Antibody Fv variants against a DUF6265 domain-containing protein

The target is a DUF6265 domain-containing protein from Bacteroidota, and the sequence here may be just one domain of it. The site is a face of beta strands with adjoining loops.

Target sequence: MKKIFFLLCTTLILSCTNKTNETKETESTNKSEIKTSENFDWLLGNWKRLNDEAGNETFESWQKINETEYQGVGFTLKNGDTISQEKMQLVKQNNQWNVSVSIPSEPQATVFKLTQIDNHSFICENELNDFPKKIEYWFEGKNLKAKISNSDMEIAFDFEKIK

Starting antibody Fv: VH: QVQLQQSGPRLVRPSQTLSLTCAISGDSSSSSLIVLSWIRQSPSRGLEWLGRTIVFPSVINDYAVSVKSRITVNPDTSRNQFTLQLNSVTPEDTALYYCARKGPGSGTRSKEYWGQGTLVTVSS VL: QSALTQPASVSGSPGQSITISCTGTSSDIGGGGSVTWYQQHPDKAPKVLLYYDNKRESGVSSRFSGSKSGNTASLTISGLQAEDQADYHCSSYDSSKTLVFGGGTKLTVL

Predicted complex (target, then binder):
Amino acid sequence: MKKIFFLLCTTLILSCTNKTNETKETESTNKSEIKTSENFDWLLGNWKRLNDEAGNETFESWQKINETEYQGVGFTLKNGDTISQEKMQLVKQNNQWNVSVSIPSEPQATVFKLTQIDNHSFICENELNDFPKKIEYWFEGKNLKAKISNSDMEIAFDFEKIK
Amino acid sequence: QVQLQQSGPRLVRPSQTLSLTCAISGDSSSSSLIVLSWIRQSPSRGLEWLGRTIVFPSVINDYAVSVKSRITVNPDTSRNQFTLQLNSVTPEDTALYYCARKGPGSGTRSKEYWGQGTLVTVSS
Amino acid sequence: QSALTQPASVSGSPGQSITISCTGTSSDIGGGGSVTWYQQHPDKAPKVLLYYDNKRESGVSSRFSGSKSGNTASLTISGLQAEDQADYHCSSYDSSKTLVFGGGTKLTVL
């Protein structure tokens, strides 16, 4: 199974086709009510995937930049060779949290709008993207969990903290 | 071309700390990801992986279970150097020590580069 | 104890073919761990011959070939030459993502 990519990175999901269509509908939703204490500190640290395919090692690292920005980096090794690499930004702009995913070969990031935020979880979505359309993060016990999906398929990630 | 140059003392007394440095040169890549391993070789154990250091803005160290309690690798990314420290050495730590790195590559594979090796003897 | 099993020695005459085995378990080679083969001459660092089971490193003669079946990888050297006299090592990643080595095989060319 060589098509399972690092959490947020496939060449298909990071196309630039979706960059303009999120803005109108996102702004309307955000007016209704946001009163939660939006804290994603549970993402912080270095994480190693437990459920990799044989020969693969997937890592993810999150840092806090300020109260409105977190940055992540992800990569997968196969026999010491980097086979995927991506950067992520979890940023609040115009009262809307988004996840932007960048890979080195693409000029434009793919943006996913956060549609659900809880104390130890969030969901972000981009319906114009082919795969994934939905990205979920949540904390379960001591593990960081993630899932990326569309209507046809899903890929689950189970991360444990290192150091 | 990528080269790994090793340095450090060749004789260490029992119970002391063995310290070796691996310097990477010839790498003009702008890649922020570095994966460097330490391997040692002795007649009784052959080649033995000691651990690796991964640098991508964060630093991740993975060490072999056999040495995990005694080993530390410290990267100095500004000088492109990695320093191995192995504490509380015994004669069983006498070995030829290598650092090795997969360099930036094209396609799905990076070329593997090895340092020249440093023979360290642990003896009183 | 090395995690991968290799014969301690193998010998052959010039022009012959020889095979060096490397046997692991379902936790490494048998679990999809890719095999790397190294050649090491006296007083030299190991040099990659083959990677990903059977891919030759740049500059390595087509006399060197590799295969893998189940838990066992094999290095075959055809048309044996005097300079092939060396130690040969195999490696693989295990299920804990630890790099494991075979014990090494001393090849003597008679």

Every structure and outcome below is computed, and none has been measured. Residues are numbered sequentially along each chain, without an antibody numbering scheme.

In the starting model, heavy-chain CDR-H2 lies across target strand residues F59, S61, V73 and F75. CDR-H3 and the light chain meet a polar stretch around target N79 and D81, while heavy-chain R52 forms a salt bridge with target E57. Each candidate is made from, and compared with, the best design so far, called the incumbent.

1. Heavy-chain R109Y with light-chain Y93F ties with the incumbent in silico. In CDR-H3, the arginine rests against target D81, whereas the tyrosine finds no lasting partner. In CDR-L3, phenylalanine keeps the ring against target N79 and also reaches G80. The hydroxyl of light-chain Y93 looks dispensable, although the paired mutations could mask each other.

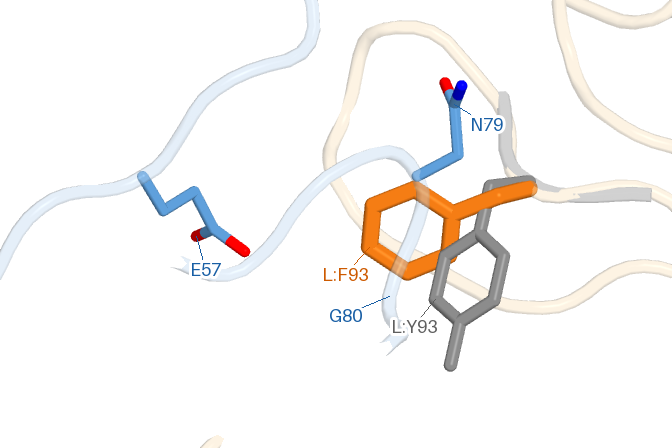
Light-chain Y93F near target E57, N79 and G80, with the old binder laid onto the new pose, the old side chain gray, the new one orange and target residues blue. In every panel, a dashed line is a polar contact in that particular model; the discussion ignores those that don't recur across predictions.

2. Combining heavy-chain F56M and light-chain K97I makes no real difference in silico. Methionine in CDR-H2 covers target S61, V73 and F75 as the ring does, and adds F59, so a flexible hydrophobic group seems an adequate substitute. In CDR-L3, isoleucine lies against target E57 much as lysine does. Light-chain S34 loses its hydrogen bond to target N79, and neither mutation is kept.

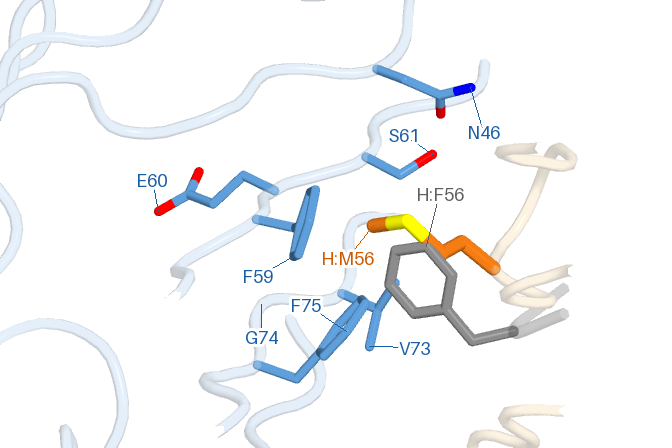
Heavy-chain F56M among target residues including F59, S61, V73 and F75.

3. With heavy-chain F56G, the candidate comes out level in silico. Removing the side chain gives up its contacts with target S61, V73 and F75, and heavy-chain R109 also leaves target D81. The phenylalanine looks like an anchor in the model, yet apparently contributes little net benefit in this background. The contacts alone don't explain that tolerance.

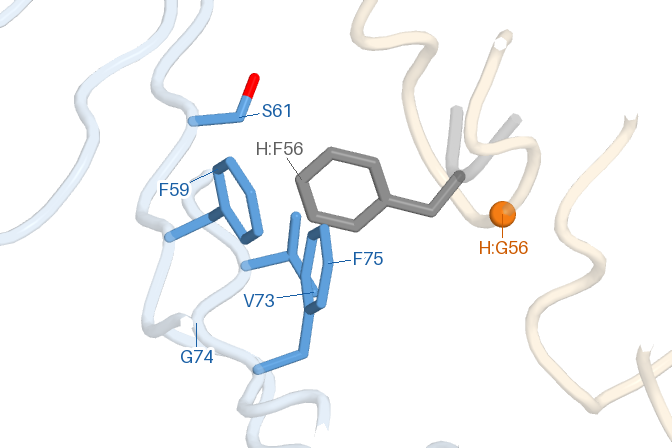
Heavy-chain F56G beside target F59, S61, V73 and F75.

4. Heavy-chain I54V underperforms the incumbent in silico. This CDR-H2 isoleucine spans the rings of target F59 and F75, while valine, one carbon smaller, reaches only F75. The contact between heavy-chain R109 and target D81 also goes, but candidate 3 loses it without penalty. Poorer coverage of the aromatic patch is therefore the likelier cause, and isoleucine stays.

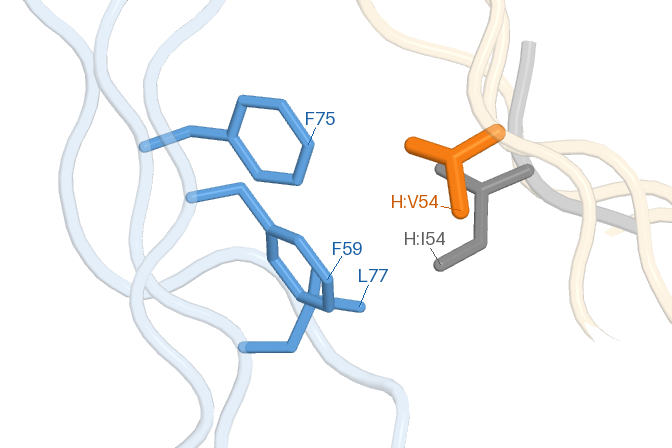
Heavy-chain I54V with target F59, F75 and L77.

5. On its own, heavy-chain R109Y matches the incumbent in silico. Tyrosine only grazes target D81, where arginine makes fuller contact. Nearby, heavy-chain S110 gains a hydrogen bond to that aspartate and light-chain S34 settles against target N79, while heavy-chain L33 leaves target T82. These shifts may cancel out, and as in candidate 1, the arginine appears replaceable.

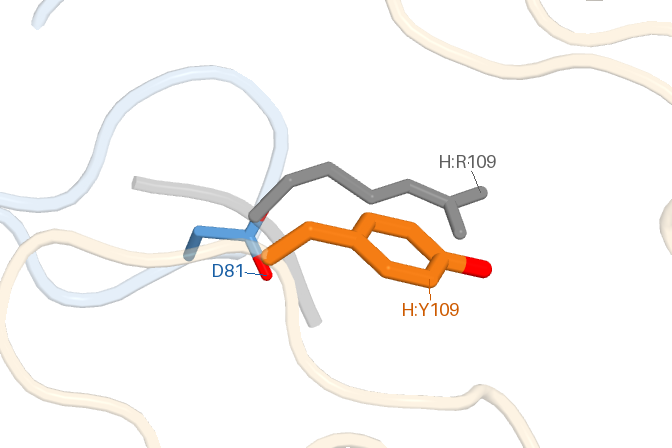
Heavy-chain R109Y next to target D81.

6. Heavy-chain N61Q leaves performance unchanged in silico. Neither amide holds a contact with the target from this CDR-H2 position, so the extra methylene presumably has little to act on. Heavy-chain D62, in the framework, no longer sits close to target E57, but separating these negative charges brings no evident gain.

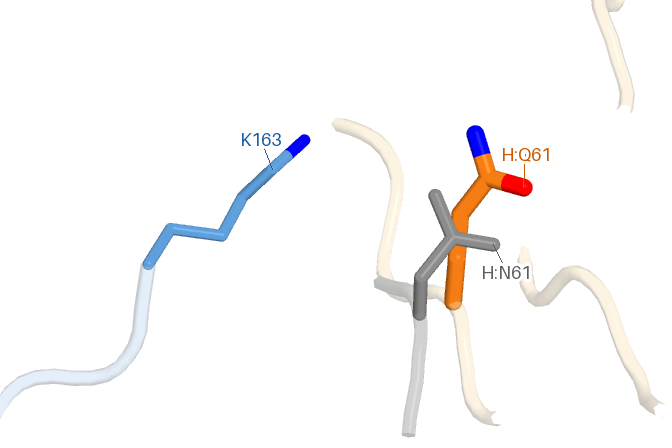
Heavy-chain N61Q shown with target K163.

7. The candidate carrying heavy-chain I54F and light-chain Y93Q is on a par with the incumbent in silico. Phenylalanine retains target F59 and F75 and extends to L77, consistent with this position needing enough reach to span the patch. Glutamine trades the tyrosine's packing against target N79 for glancing contact with E57, N79 and G80. Target D81 gains a hydrogen bond from heavy-chain S110 and loses heavy-chain R109. A gain at one site could hide a loss at the other, and the starting design remains the incumbent.

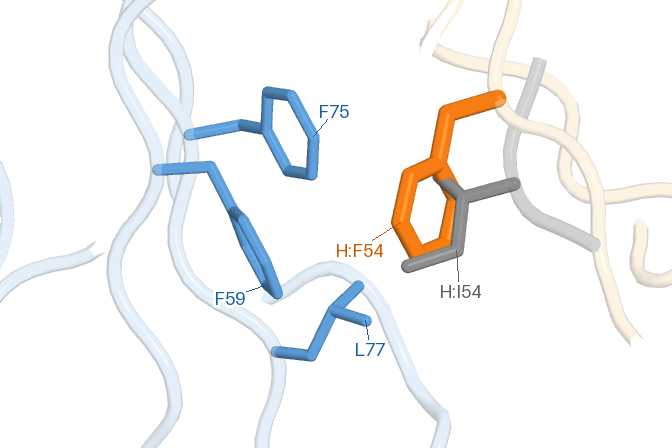
Heavy-chain I54F alongside target F59, F75 and L77.

8. Heavy-chain P57W outperforms the incumbent in silico. Proline at this CDR-H2 position touches only target V73, whereas tryptophan spreads across S61, W62, Q63, G72 and V73. The broad indole probably buries strand surface that proline leaves exposed, and removing proline may also relax the loop. The gain comes despite heavy-chain S58 losing its hydrogen bond to target S61. The mutation is carried forward.

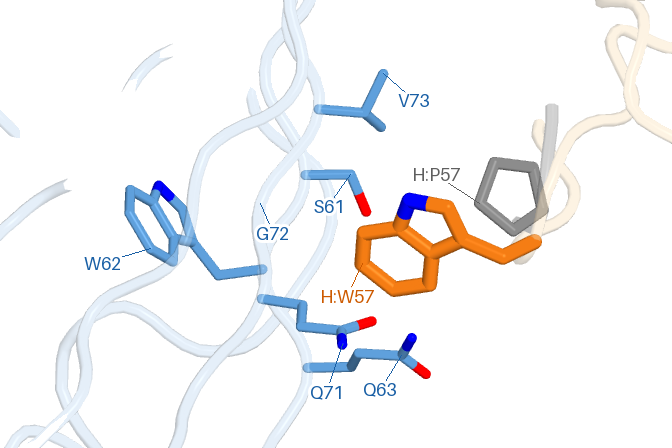
Heavy-chain P57W with target S61, W62, Q63, Q71, G72 and V73.

9. Light-chain Y52L underperforms in silico by a wide margin. The CDR-L2 tyrosine leans on target N79 and hydrogen-bonds to D81. Leucine has no hydroxyl to offer and merely brushes target K78 and D81. The disturbance reaches the heavy chain, where F56 loses target S61 and F75, W57 loses target S61, and both pick up target K87, although heavy-chain S58 regains its bond to target S61. This suggests that the tyrosine helps position the whole Fv, and it is retained.

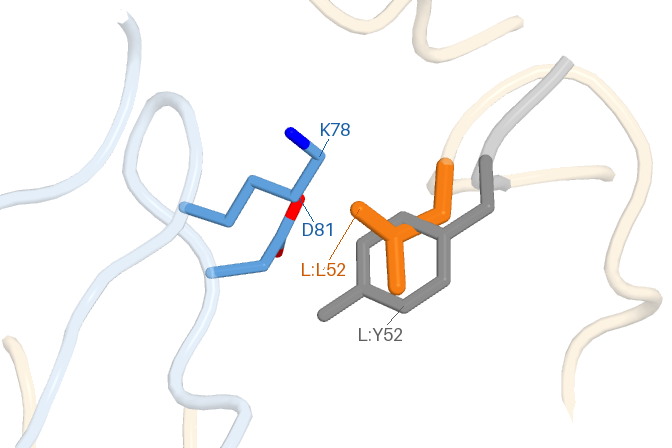
Light-chain Y52L near target K78 and D81, with the old binder superimposed on the new pose.

10. Together, light-chain Y52E and Y93T heavily underperform in silico. Glutamate replaces the hydrogen bond to target D81 with a nearby like charge, while threonine hydrogen-bonds to target N79 in place of ring packing. Heavy-chain W57 slips off target S61 and W62. New contacts from heavy-chain I60 to target F75 and light-chain S34 to target N79 evidently don't compensate. Given candidate 9, losing light-chain Y52 is the main suspect, perhaps aggravated by repulsion, but the threonine's share isn't isolated. Both mutations are dropped.

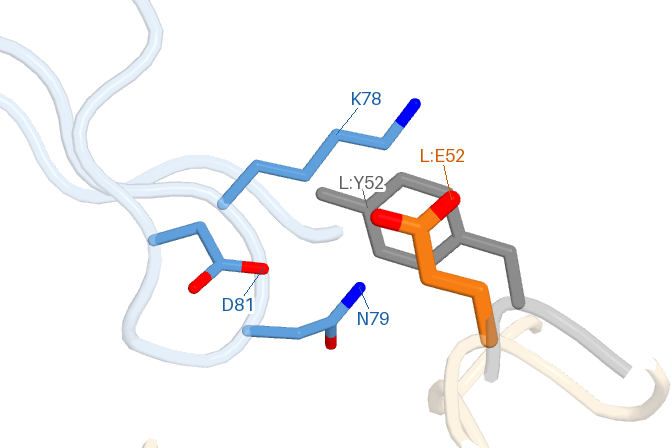
Light-chain Y52E beside target K78, N79 and D81.

11. Heavy-chain V35A plus R52S greatly underperforms the incumbent in silico. Before mutation, V35 in CDR-H1 contacts target L77, and R52 in CDR-H2 pairs with target E57 despite lying near the positive target K48. The mutant cannot be placed reliably on the target, so its contacts are unknown. Shrinking both side chains plausibly removes hydrophobic support and a salt bridge, but either mutation could dominate. Neither is kept.

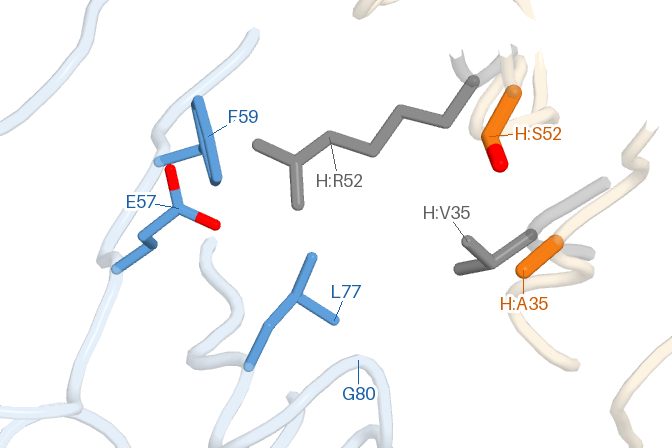
Heavy-chain R52S and V35A with target E57, F59, L77 and G80.

12. With light-chain G33Y, the candidate outperforms in silico. The CDR-L1 glycine has no persistent contact, while tyrosine reaches the target loop at A54 and G55. Such small residues leave the backbone accessible, which likely suits a flat ring. The interface grows with no contact lost elsewhere, and this mutation joins heavy-chain P57W in the incumbent.

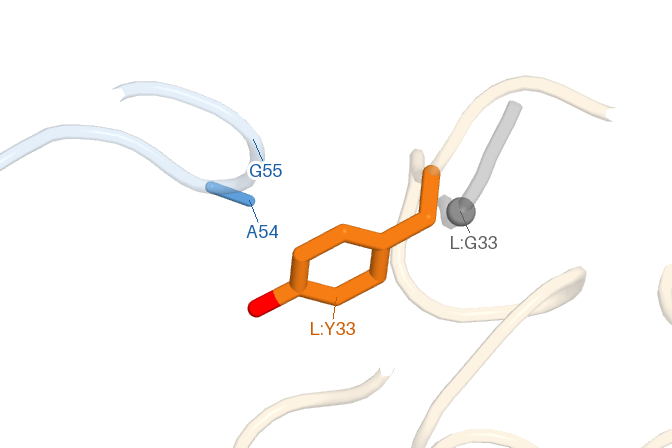
Light-chain G33Y next to target A54 and G55.

13. Heavy-chain F56W underperforms severely in silico. Where phenylalanine covers target S61, V73 and F75, tryptophan keeps only V73 and turns to Q85, E86 and K87. Its neighbour, heavy-chain W57, loses target S61 and Q63 and also meets K87. Heavy-chain S58 and I60 gain contacts with target S61 and F75 respectively, without rescuing the result. Since methionine and glycine are tolerated here, albeit before P57W, the likely problem is excess bulk displacing the adjacent tryptophan. Phenylalanine stays.

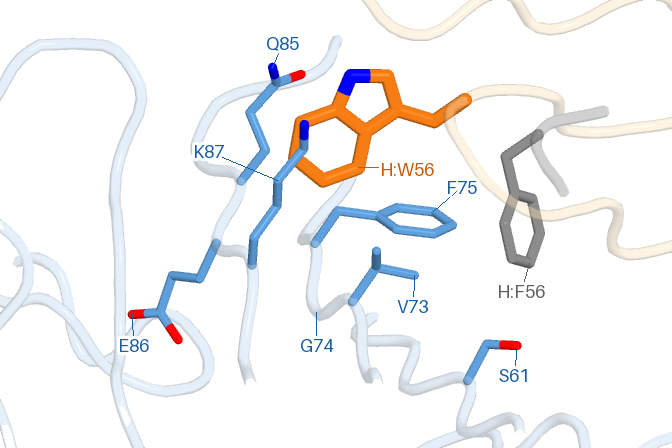
Heavy-chain F56W among target S61, V73, F75, Q85, E86 and K87.

14. Pairing heavy-chain L33V with light-chain K97S gives a candidate that outperforms in silico. Valine in CDR-H1 preserves leucine's contact with target F75. In CDR-L3, lysine simply rests against target E57, whereas serine hydrogen-bonds to both K48 and E57. A small hydroxyl may suit this mixed-charge spot better than a long cation. Heavy-chain R109 also gains a salt bridge to target D81. Neither mutation is tested alone, so the credit belongs to the pair, and both are carried forward.

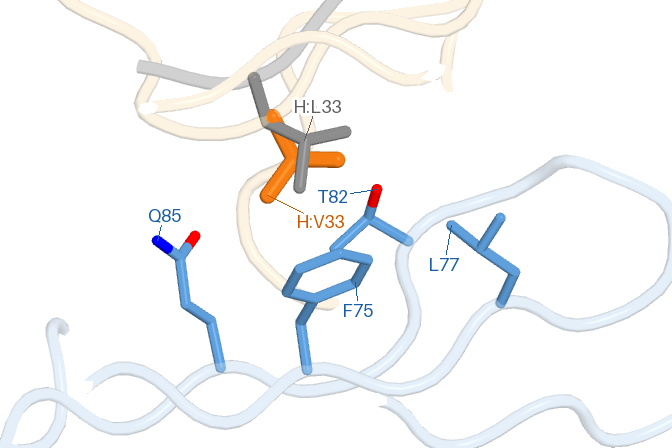
Heavy-chain L33V with target F75, L77, T82 and Q85.

15. Heavy-chain S110T draws level with the incumbent in silico. The added methyl group in CDR-H3 turns a marginal contact with target D81 into proper packing, and heavy-chain S31 gains a backbone hydrogen bond to target Q85. However, heavy-chain R109 loses its salt bridge to target D81. This looks like an even trade, and serine is kept.

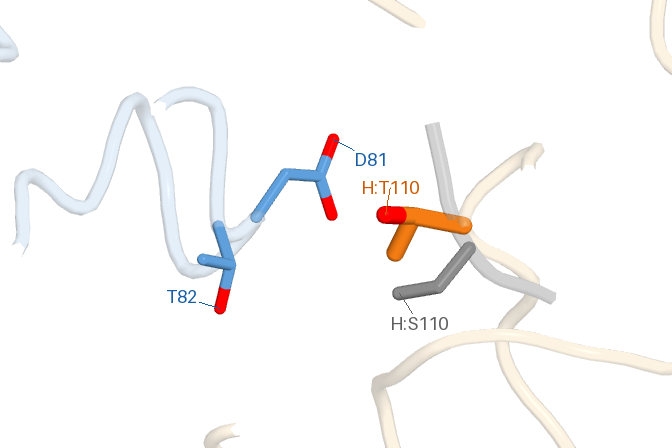
Heavy-chain S110T beside target D81 and T82.

The best design overall is candidate 14, carrying heavy-chain L33V and P57W with light-chain G33Y and K97S. It far outperforms the starting design in silico, and its interface is predicted with confidence.

Final sequence: VH: QVQLQQSGPRLVRPSQTLSLTCAISGDSSSSSVIVLSWIRQSPSRGLEWLGRTIVFWSVINDYAVSVKSRITVNPDTSRNQFTLQLNSVTPEDTALYYCARKGPGSGTRSKEYWGQGTLVTVSS VL: QSALTQPASVSGSPGQSITISCTGTSSDIGGGYSVTWYQQHPDKAPKVLLYYDNKRESGVSSRFSGSKSGNTASLTISGLQAEDQADYHCSSYDSSSTLVFGGGTKLTVL

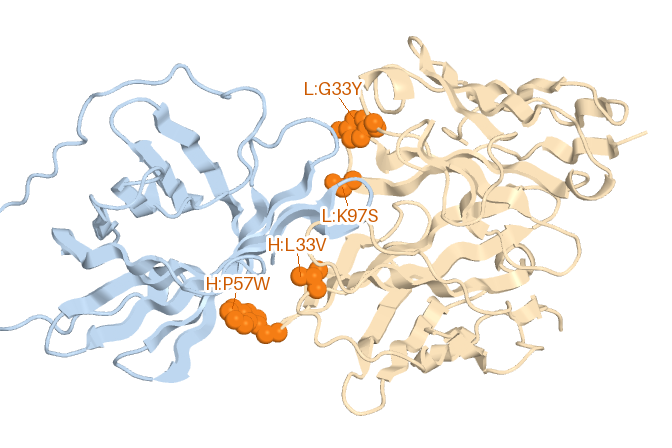
The whole final complex, with the target pale blue, the binder pale orange and side chains that differ from the start as orange spheres.

So what does this target want from a binder? On the strand face, the predictions favor broad hydrophobic coverage: tryptophan at heavy-chain 57 over target S61, Q63 and V73, and a residue at heavy-chain 54 long enough to span target F59 and F75. At the polar stretch, they favor tyrosine at light-chain 52, whose ring and hydroxyl suit target N79 and D81. Another tyrosine at light-chain 33 extends the interface to target A54 and G55.

On evidence from paired mutations only, the predictions also favor keeping heavy-chain V35 and R52 against target L77 and E57, and combining a small hydrogen-bonding residue at light-chain 97 with valine at heavy-chain 33. Heavy-chain 61, 109 and 110 tolerate the substitutions tried. For predicted binding, avoid shortening heavy-chain 54, shrinking heavy-chain 35 and 52 together, putting leucine or an acid at light-chain 52, and crowding heavy-chain W57 with a second tryptophan at position 56.